The target is polyketide cyclase / dehydrase and lipid transport protein, or possibly one domain of it.

Target sequence: MKKISISFELPTVSMPHKIWPYFTDFSLRKLWETDLEEFTITGEMKSGVNGLFKLENMPAMKVVLSTVLINRELTERFDIPDIGALFFSHQIIEYSDNKYAIKAVIELEPTVELSNKVCYDFLKNISNDIIDKAFLLKELVEK

Starting nanobody, numbered sequentially rather than by an antibody scheme: QVQLQESGGGLVQAGGSLRLSCAASGNTLSTYFMGWYRQAPGKEREFVAAILWLGATLYADSVKGRFTISRDNAKNTVYLQMNSLKPEDTAVYYCASLDEGYWGQGTQVTVSS

Predicted starting complex, target first:
């Protein structure tokens, strides 16, 4: 089964418990995801919960929080009918005591046959926005 | 409750160009993931192009570099610009709302050699 991803890490001295609310709390998330208009869930914050995610100038989109690991990982799954699934994973990596990183993973799992080049071109088109937002997040959590 | 109407198909010589349009009407809250598919006689429907998250585009390998999908949100319309057409591009082309599963009725594209 094909899975194609792009990822990057930004080192940080910020503690995981300080970073984590910036993934899950709308008011904090909006500070670094500045075009966010809605991020609501329909239950407890746990793996598999459904929600709505809305950016400026776009309709609201259904999201599944496919992985919720407190202080470690929030992964958002968006299903694209007849094409596949798109995942945005926000991770906090611990290298050692007091050495952490904010990691972002963007993953496409197509259900149609697509070459690696086509998949990576698509992911590249998304990645610039995600990288810019990650730098804002780093600035916020390091204050 | 979304209605999709394709237009712009027709007969064209190999090497020529066509521009397909897909106008969406009704409740359009969920039509931002849009795509084009095609079906030739005796074959399964196949993916052609899509416009998705943040306007990012995705193309089947067979059409990449020749076809361009674009969107006019003000007109609630998606386009497929088809250049350098080949006889194997002959098919009925369908637009679809990928996030809701609605499909248009199709428009015939015929490319003669």
């Amino acid at each position: 089964m094909k899975k194609i991803s792009i990822s990057f890490e930004l080192p940080t001295v910020s503690m995981p418990h300080k970073i984590w609310p910036y993934f899950t709390d709308f008011s904090l998330r909006k500070l670094w995801e500045t075009d966010l208009e809605e991020f609501t869930i329909t239950g407890e914050m746990k793996s598999g919960v459904n929600g709505l995610f809305k950016l400026e100038n776009m309709p609201a989109m259904k999201v599944v929080l496919s992985t919720v690991l407190i202080n470690r990982e929030l992964t958002e799954r968006f299903d694209i009918p007849d094409i596949g699934a798109l995942f945005f994973s926000h991770q906090i990596i611990e290298y050692s005591d007091n050495k952490y990183a904010i990691k972002a993973v963007i993953e496409l799992e197509p259900t149609v046959e697509l070459s690696n080049k086509v998949c990576y071109d698509f992911l590249k088109n998304i990645s610039n926005d995600i990288i810019d937002k990650a730098f804002l997040l780093k600035e916020l959590v390091e204050k | 409750q979304v209605q999709l109407q394709e237009s712009g198909g027709g007969l064209v010589q190999a090497g020529g160009s066509l521009r397909l349009s897909c106008a969406a009407s009704g409740n359009t809250l969920s039509t931002y993931f849009m795509g084009w598919y095609r079906q030739a006689p005796g074959k399964e429907r196949e993916f052609v192009a899509a416009i998705l998250w943040l306007g990012a585009t995705l193309y089947a390998d067979s059409v990449k570099g020749r076809f361009t999908i674009s969107r006019d949100n003000a007109k609630n319309t998606v386009y497929l610009q088809m250049n350098s057409l080949k006889p194997e591009d002959t098919a009925v082309y369908y637009c679809a709302s990928l996030d809701e599963g609605y499909w248009g009725q199709g428009t015939q594209v015929t490319v003669s050699s």

All structures and effects described here come from computation, not from experiment.

## Variant 1: Leu29Val

Problem: Leu29, in the nanobody's CDR1, makes no steady contact with the target. Does shortening it with Leu29Val matter?

Solution: The substitution is predicted to stabilize the complex and enters the working design. Val29 has no steady contact either, but the binder's Trp53 trades target Phe88 for Ile80. The effect may be indirect, through the way the loops settle.

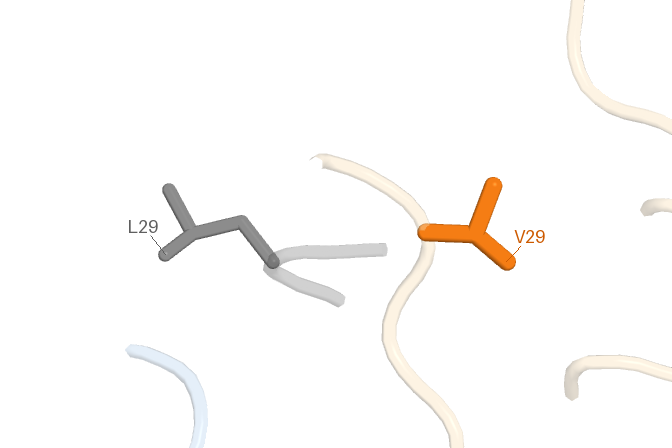
Leu29Val, with the old side chain gray and the new one orange; target residues are blue in the close-ups, but none is near enough to appear here. Each close-up shows one of several predicted models, with close polar atoms joined by dashes; some don't hold up in repeat predictions, and the text doesn't count them.

## Variant 2: Leu52Tyr

Problem: Leu52 in CDR2 rests against the target's Ile80 and Phe122. How does the larger ring of Leu52Tyr fare?

Solution: It is predicted to destabilize the complex greatly, and no reliable binding pose emerges. The space between these hydrophobic residues probably suits leucine better than a long ring with a polar tip. Leu52 stays.

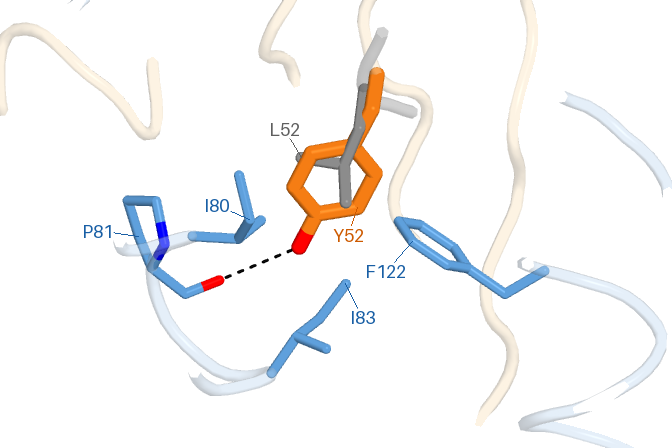
Leu52Tyr with target Ile80, Pro81, Ile83 and Phe122.

## Variant 3: Leu58Ile

Problem: Leu58, also in CDR2, touches target Ile83, Leu114 and Phe122. What happens when Leu58Ile moves the side chain's branch point?

Solution: The complex is predicted to be less stable, so leucine remains. Ile58 keeps Leu114 and Phe122 but exchanges Ile83 for Val118, while the binder's Phe33 loses target Pro59 and Trp53 shifts back from Ile80 to Phe88. With size and hydrophobicity unchanged, shape is the likely cause.

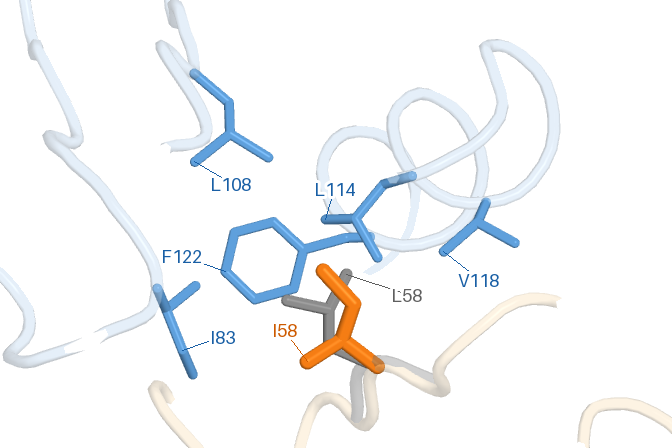
Leu58Ile with target Ile83, Leu114, Val118 and Phe122.

## Variant 4: Phe33Tyr

Problem: Phe33 in CDR1 lies against target Met58, Pro59 and Met61. What does the added hydroxyl of Phe33Tyr do?

Solution: This substitution is predicted to destabilize the complex and is dropped. Tyr33 touches the same residues, though the binder's Trp53 again leaves Ile80 for Phe88. The hydroxyl may nudge the neighboring loop, but the contacts offer no clear explanation.

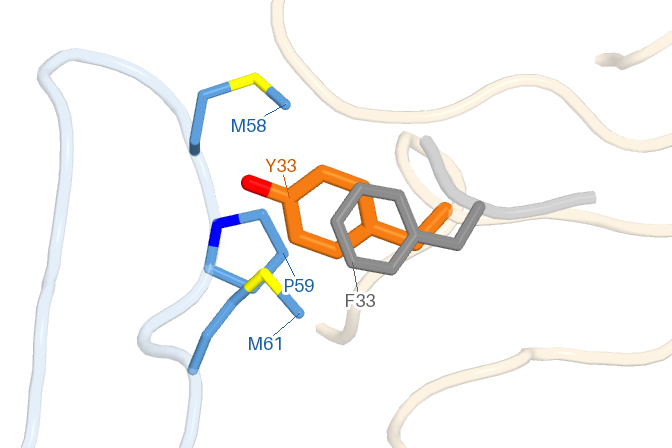
Phe33Tyr with target Met58, Pro59 and Met61.

## Variant 5: Ala56Glu/Leu58Ser

Problem: In CDR2, Ala56 touches target Phe122, and Leu58 touches it along with Ile83 and Leu114. What follows when Ala56Glu/Leu58Ser makes both positions polar?

Solution: A large destabilization is predicted, with no dependable pose, and neither substitution is kept. Glutamate brings a charge to a hydrophobic surface and serine covers little of it. Either could be responsible.

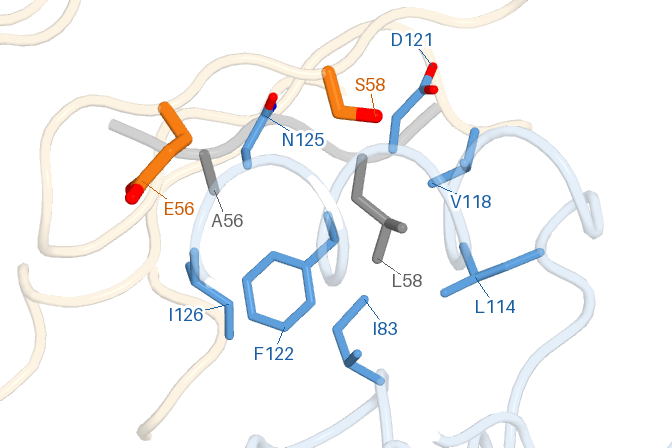
Ala56Glu/Leu58Ser with target Ile83, Leu114, Val118, Asp121 and Phe122.

## Variant 6: Phe33Lys/Ala56Phe

Problem: The binder's Phe33 meets target Met58, Pro59 and Met61, while Ala56 meets Phe122. How does Phe33Lys/Ala56Phe, removing one ring and adding another, affect the complex?

Solution: The pair is predicted to be strongly destabilizing and is discarded. The nanobody cannot be placed with confidence. Lysine may put a charge among nonpolar residues, and phenylalanine may crowd the target's helix, but their effects cannot be separated.

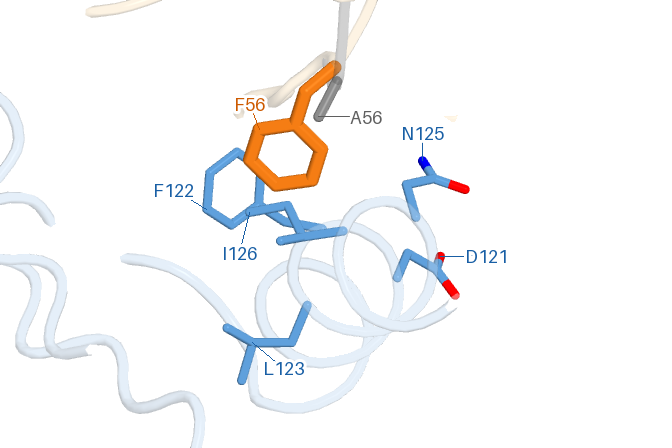
Ala56Phe, overlaid on the earlier pose, with target Asp121, Phe122, Asn125 and Ile126.

## Variant 7: Phe33Asn/Leu54Phe

Problem: Phe33 sits on the target's Met58, Pro59 and Met61, and Leu54 in CDR2 touches its Asp129. What comes of Phe33Asn/Leu54Phe?

Solution: Together they are predicted to stabilize the complex greatly, and both join the working design. Asn33 contacts target Ile80, and Phe54 reaches Leu86 and Ile126. The binder's Tyr37 gains a hydrogen bond to Asp82, its Asp61 meets Val118 and its Leu98 meets Ile83, while Tyr32 loses Asn57 and Trp53 loses Leu86.

Plausibly the ring at 54 finds hydrophobic partners while the smaller residue at 33 lets the nanobody settle closer. The credit belongs to the pair.

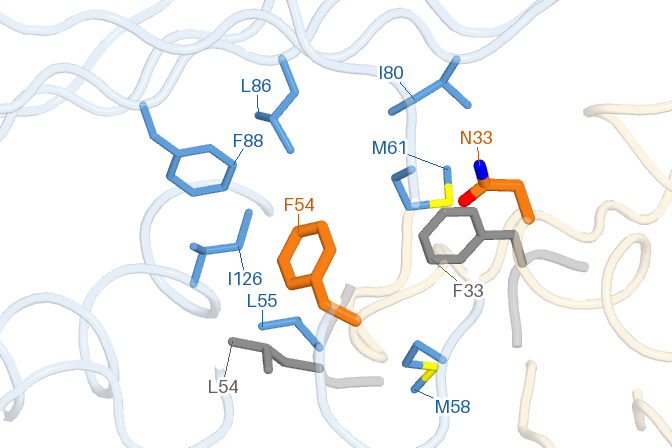
Phe33Asn/Leu54Phe with target Met58, Met61, Ile80, Leu86 and Ile126.

## Variant 8: Ser30Val

Problem: Ser30 in CDR1 has no lasting contact with the target. Does the nonpolar, branched side chain of Ser30Val make a difference?

Solution: The prediction is a more stable complex, and Val30 is carried forward. It stays off the target too, but the binder's nearby Tyr32 gains contact with target Met61. Valine may help by shaping the loop.

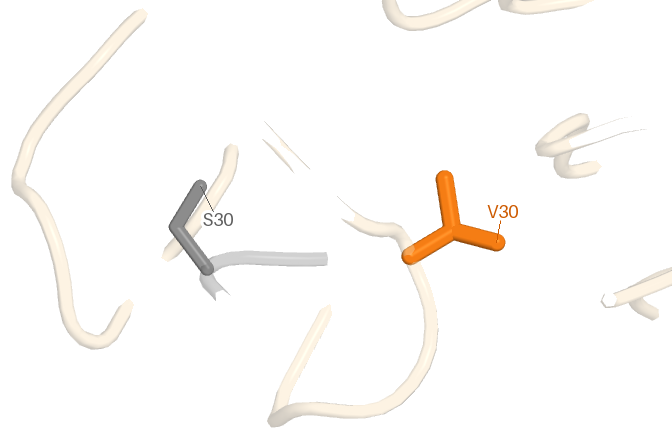
Ser30Val, with the old binder overlaid on the new pose and no target residue close enough to draw.

## Variant 9: Phe54Tyr

Problem: The binder's Phe54 now nestles against target Met58, Leu86 and Ile126. How does this site respond to Phe54Tyr?

Solution: The complex is predicted to be far less stable, so Phe54 stays. Tyr54 touches Phe88 in place of those partners. The binder's Tyr32 loses Met61 and its Phe47 loses Val112, although Lys64 gains a salt bridge with target Asp121. Burying a hydroxyl among nonpolar groups is costly, which probably displaces the ring.

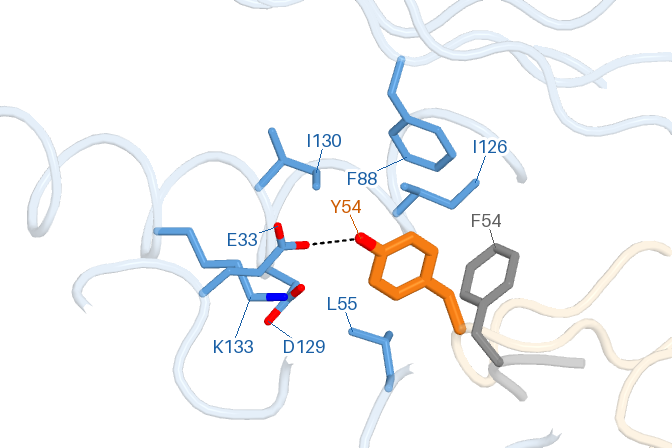
Phe54Tyr with target Leu55, Phe88, Ile126 and Asp129.

## Variant 10: Leu52Tyr

Problem: The binder's Leu52 still contacts target Ile80 and Phe122. With positions 30, 33 and 54 changed, does Leu52Tyr behave differently?

Solution: Once more it is predicted to destabilize the complex severely, leaving no trustworthy pose, and is set aside. The same result in both backgrounds suggests a local limit on bulk or polarity.

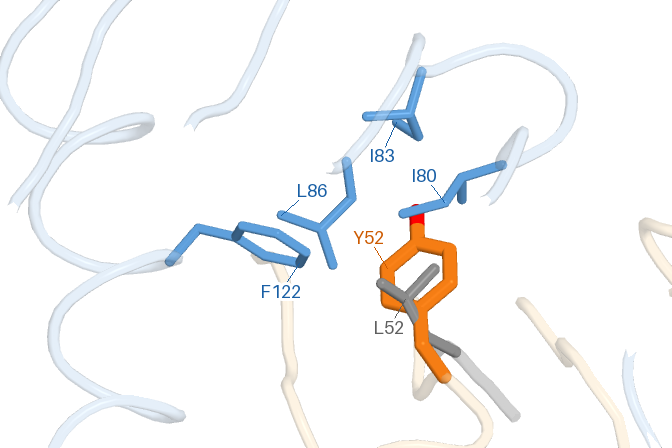
Leu52Tyr with target Ile80, Ile83, Leu86 and Phe122.

## Variant 11: Leu98Phe

Problem: Leu98 in CDR3 leans on target Ile83. What does an aromatic ring do here, in Leu98Phe?

Solution: It is predicted to destabilize the complex, and Leu98 is retained. Phe98 touches only the same Ile83, while the binder's Phe54 loses target Met58. The extra bulk finds no new partner and may shift the nanobody.

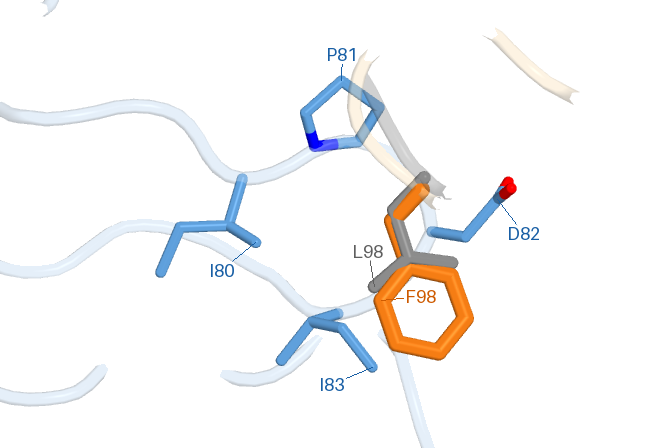
Leu98Phe with target Ile80, Pro81, Asp82 and Ile83.

## Variant 12: Leu58His

Problem: In the current working design, Leu58 contacts target Leu114 and Phe122. Can the imidazole of Leu58His fill that role?

Solution: The prediction is a steep loss of stability with no convincing pose, so the substitution is rejected. Histidine's polar nitrogens probably lack hydrogen-bond partners on this hydrophobic patch.

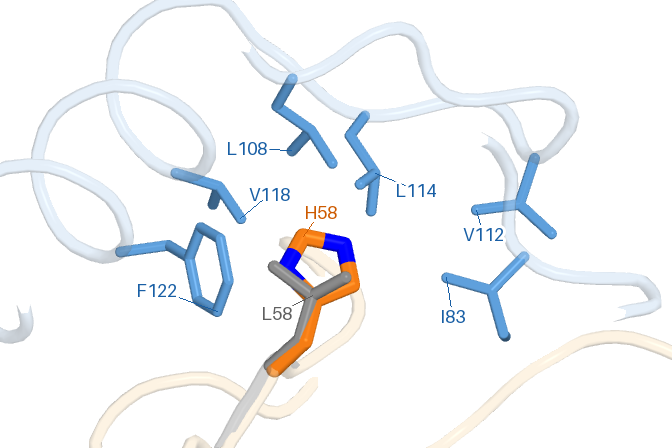
Leu58His, overlaid on the earlier pose, with target Ile83, Leu114, Val118 and Phe122.

## Variant 13: Leu58Phe

Problem: Leu58Phe puts a nonpolar ring where the binder's leucine meets target Leu114 and Phe122. How does that compare?

Solution: This too is predicted to destabilize the complex greatly, and leucine stays. Phe58 keeps both partners and adds Ile83 and Leu108, and the binder's Lys64 forms a salt bridge with Asp121. However, its Phe47 loses Val112, Phe54 loses Met58, and Asp61 loses a hydrogen bond to the backbone of target Ser115. The ring seems to gain local contacts by disturbing the wider fit.

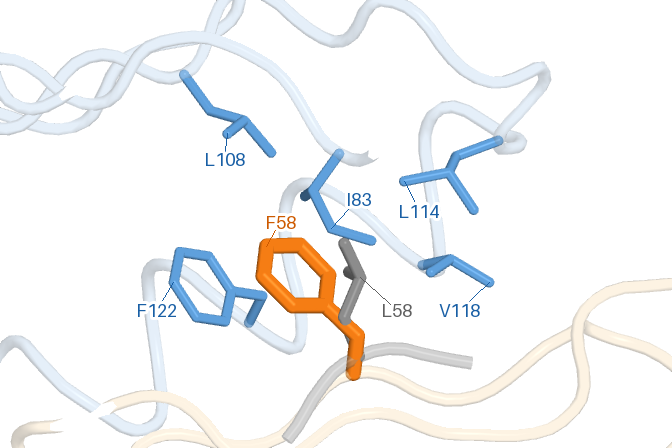
Leu58Phe with target Ile83, Leu108, Leu114 and Phe122.

## Variant 14: Trp53Pro

Problem: Trp53 in CDR2 spans target Pro59, Met61 and Phe78. What is the effect of Trp53Pro?

Solution: A much less stable complex is predicted, without a reliable pose, and Trp53 is kept. Proline removes a broad aromatic surface and constrains the backbone, and either change could upset the loop's fit.

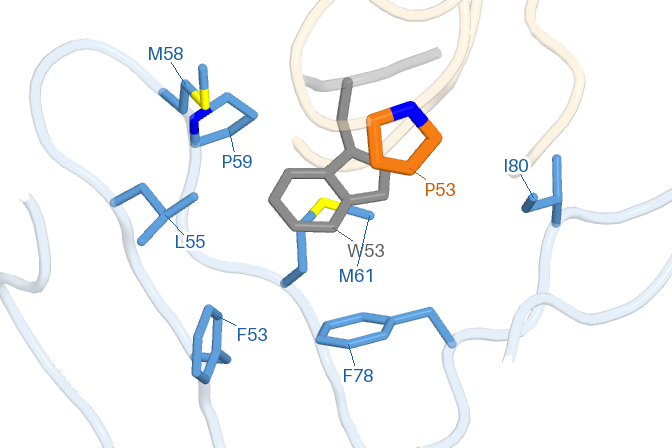
Trp53Pro, overlaid on the earlier pose, with target Pro59, Met61, Phe78 and Ile80.

## Variant 15: Phe54Leu/Leu58Ile

Problem: The binder's Phe54 touches target Met58, Leu86 and Ile126, and its Leu58 touches Leu114 and Phe122. How does Phe54Leu/Leu58Ile fare, with both positions still hydrophobic?

Solution: The pair is predicted to destabilize the complex sharply, yields no confident placement, and is not adopted. Leu58Ile was already unfavorable alone in an earlier background. Losing the ring at 54 probably adds to the cost, though that is not tested separately.

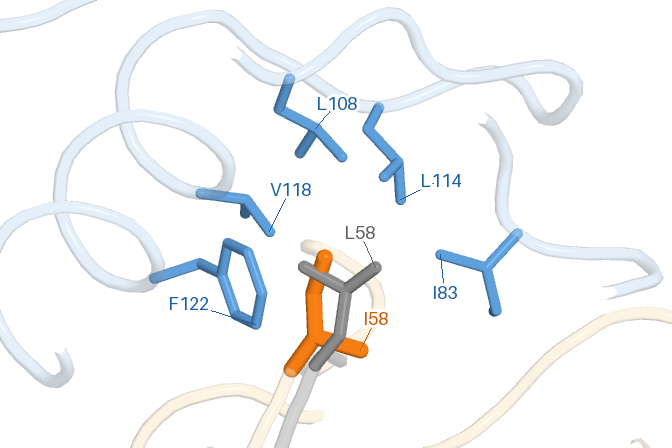
Leu58Ile, one substitution of the pair, with target Ile83, Leu114, Val118 and Phe122.

## What the target wants

The best design is variant 8, carrying Leu29Val/Ser30Val/Phe33Asn/Leu54Phe. Its modelled interface is confident, and its complex is predicted to be far more stable than the starting one.

Final sequence: QVQLQESGGGLVQAGGSLRLSCAASGNTVVTYNMGWYRQAPGKEREFVAAILWFGATLYADSVKGRFTISRDNAKNTVYLQMNSLKPEDTAVYYCASLDEGYWGQGTQVTVSS

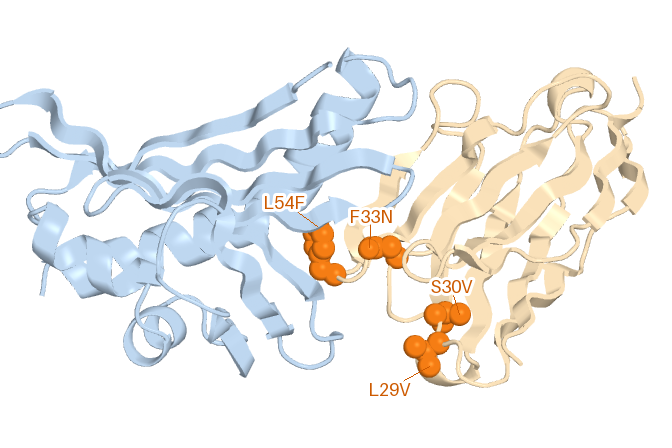
The final complex, with the target pale blue, the binder pale orange and the side chains that differ from the start as orange spheres.

The predictions favor closely fitted hydrophobic side chains in CDR2: Trp53 against target Pro59, Met61 and Phe78, and Phe54 against Met58, Leu86 and Ile126. The binder's Leu52, Ala56 and Leu58 gather around target Phe122, with the leucines also reaching Ile80 and Leu114.

In CDR1, they favor valines at 29 and 30, off the interface, and the small, neutral Asn33 when paired with Phe54. In CDR3, leucine is preferred to phenylalanine at 98, beside target Ile83. The framework, never varied, contributes Phe47 against target Ile83, Val112 and Leu114, plus hydrogen bonds from Tyr37 to Asp82 and from Asp61 to Ser115.

The predictions argue against tyrosine at 33, 52 or 54, proline at 53, and every replacement tried at 58. Charged or bulky residues at 56 also look unfavorable, though they appear only in pairs. On this surface, matching shape seems to matter more than adding hydrophobic bulk.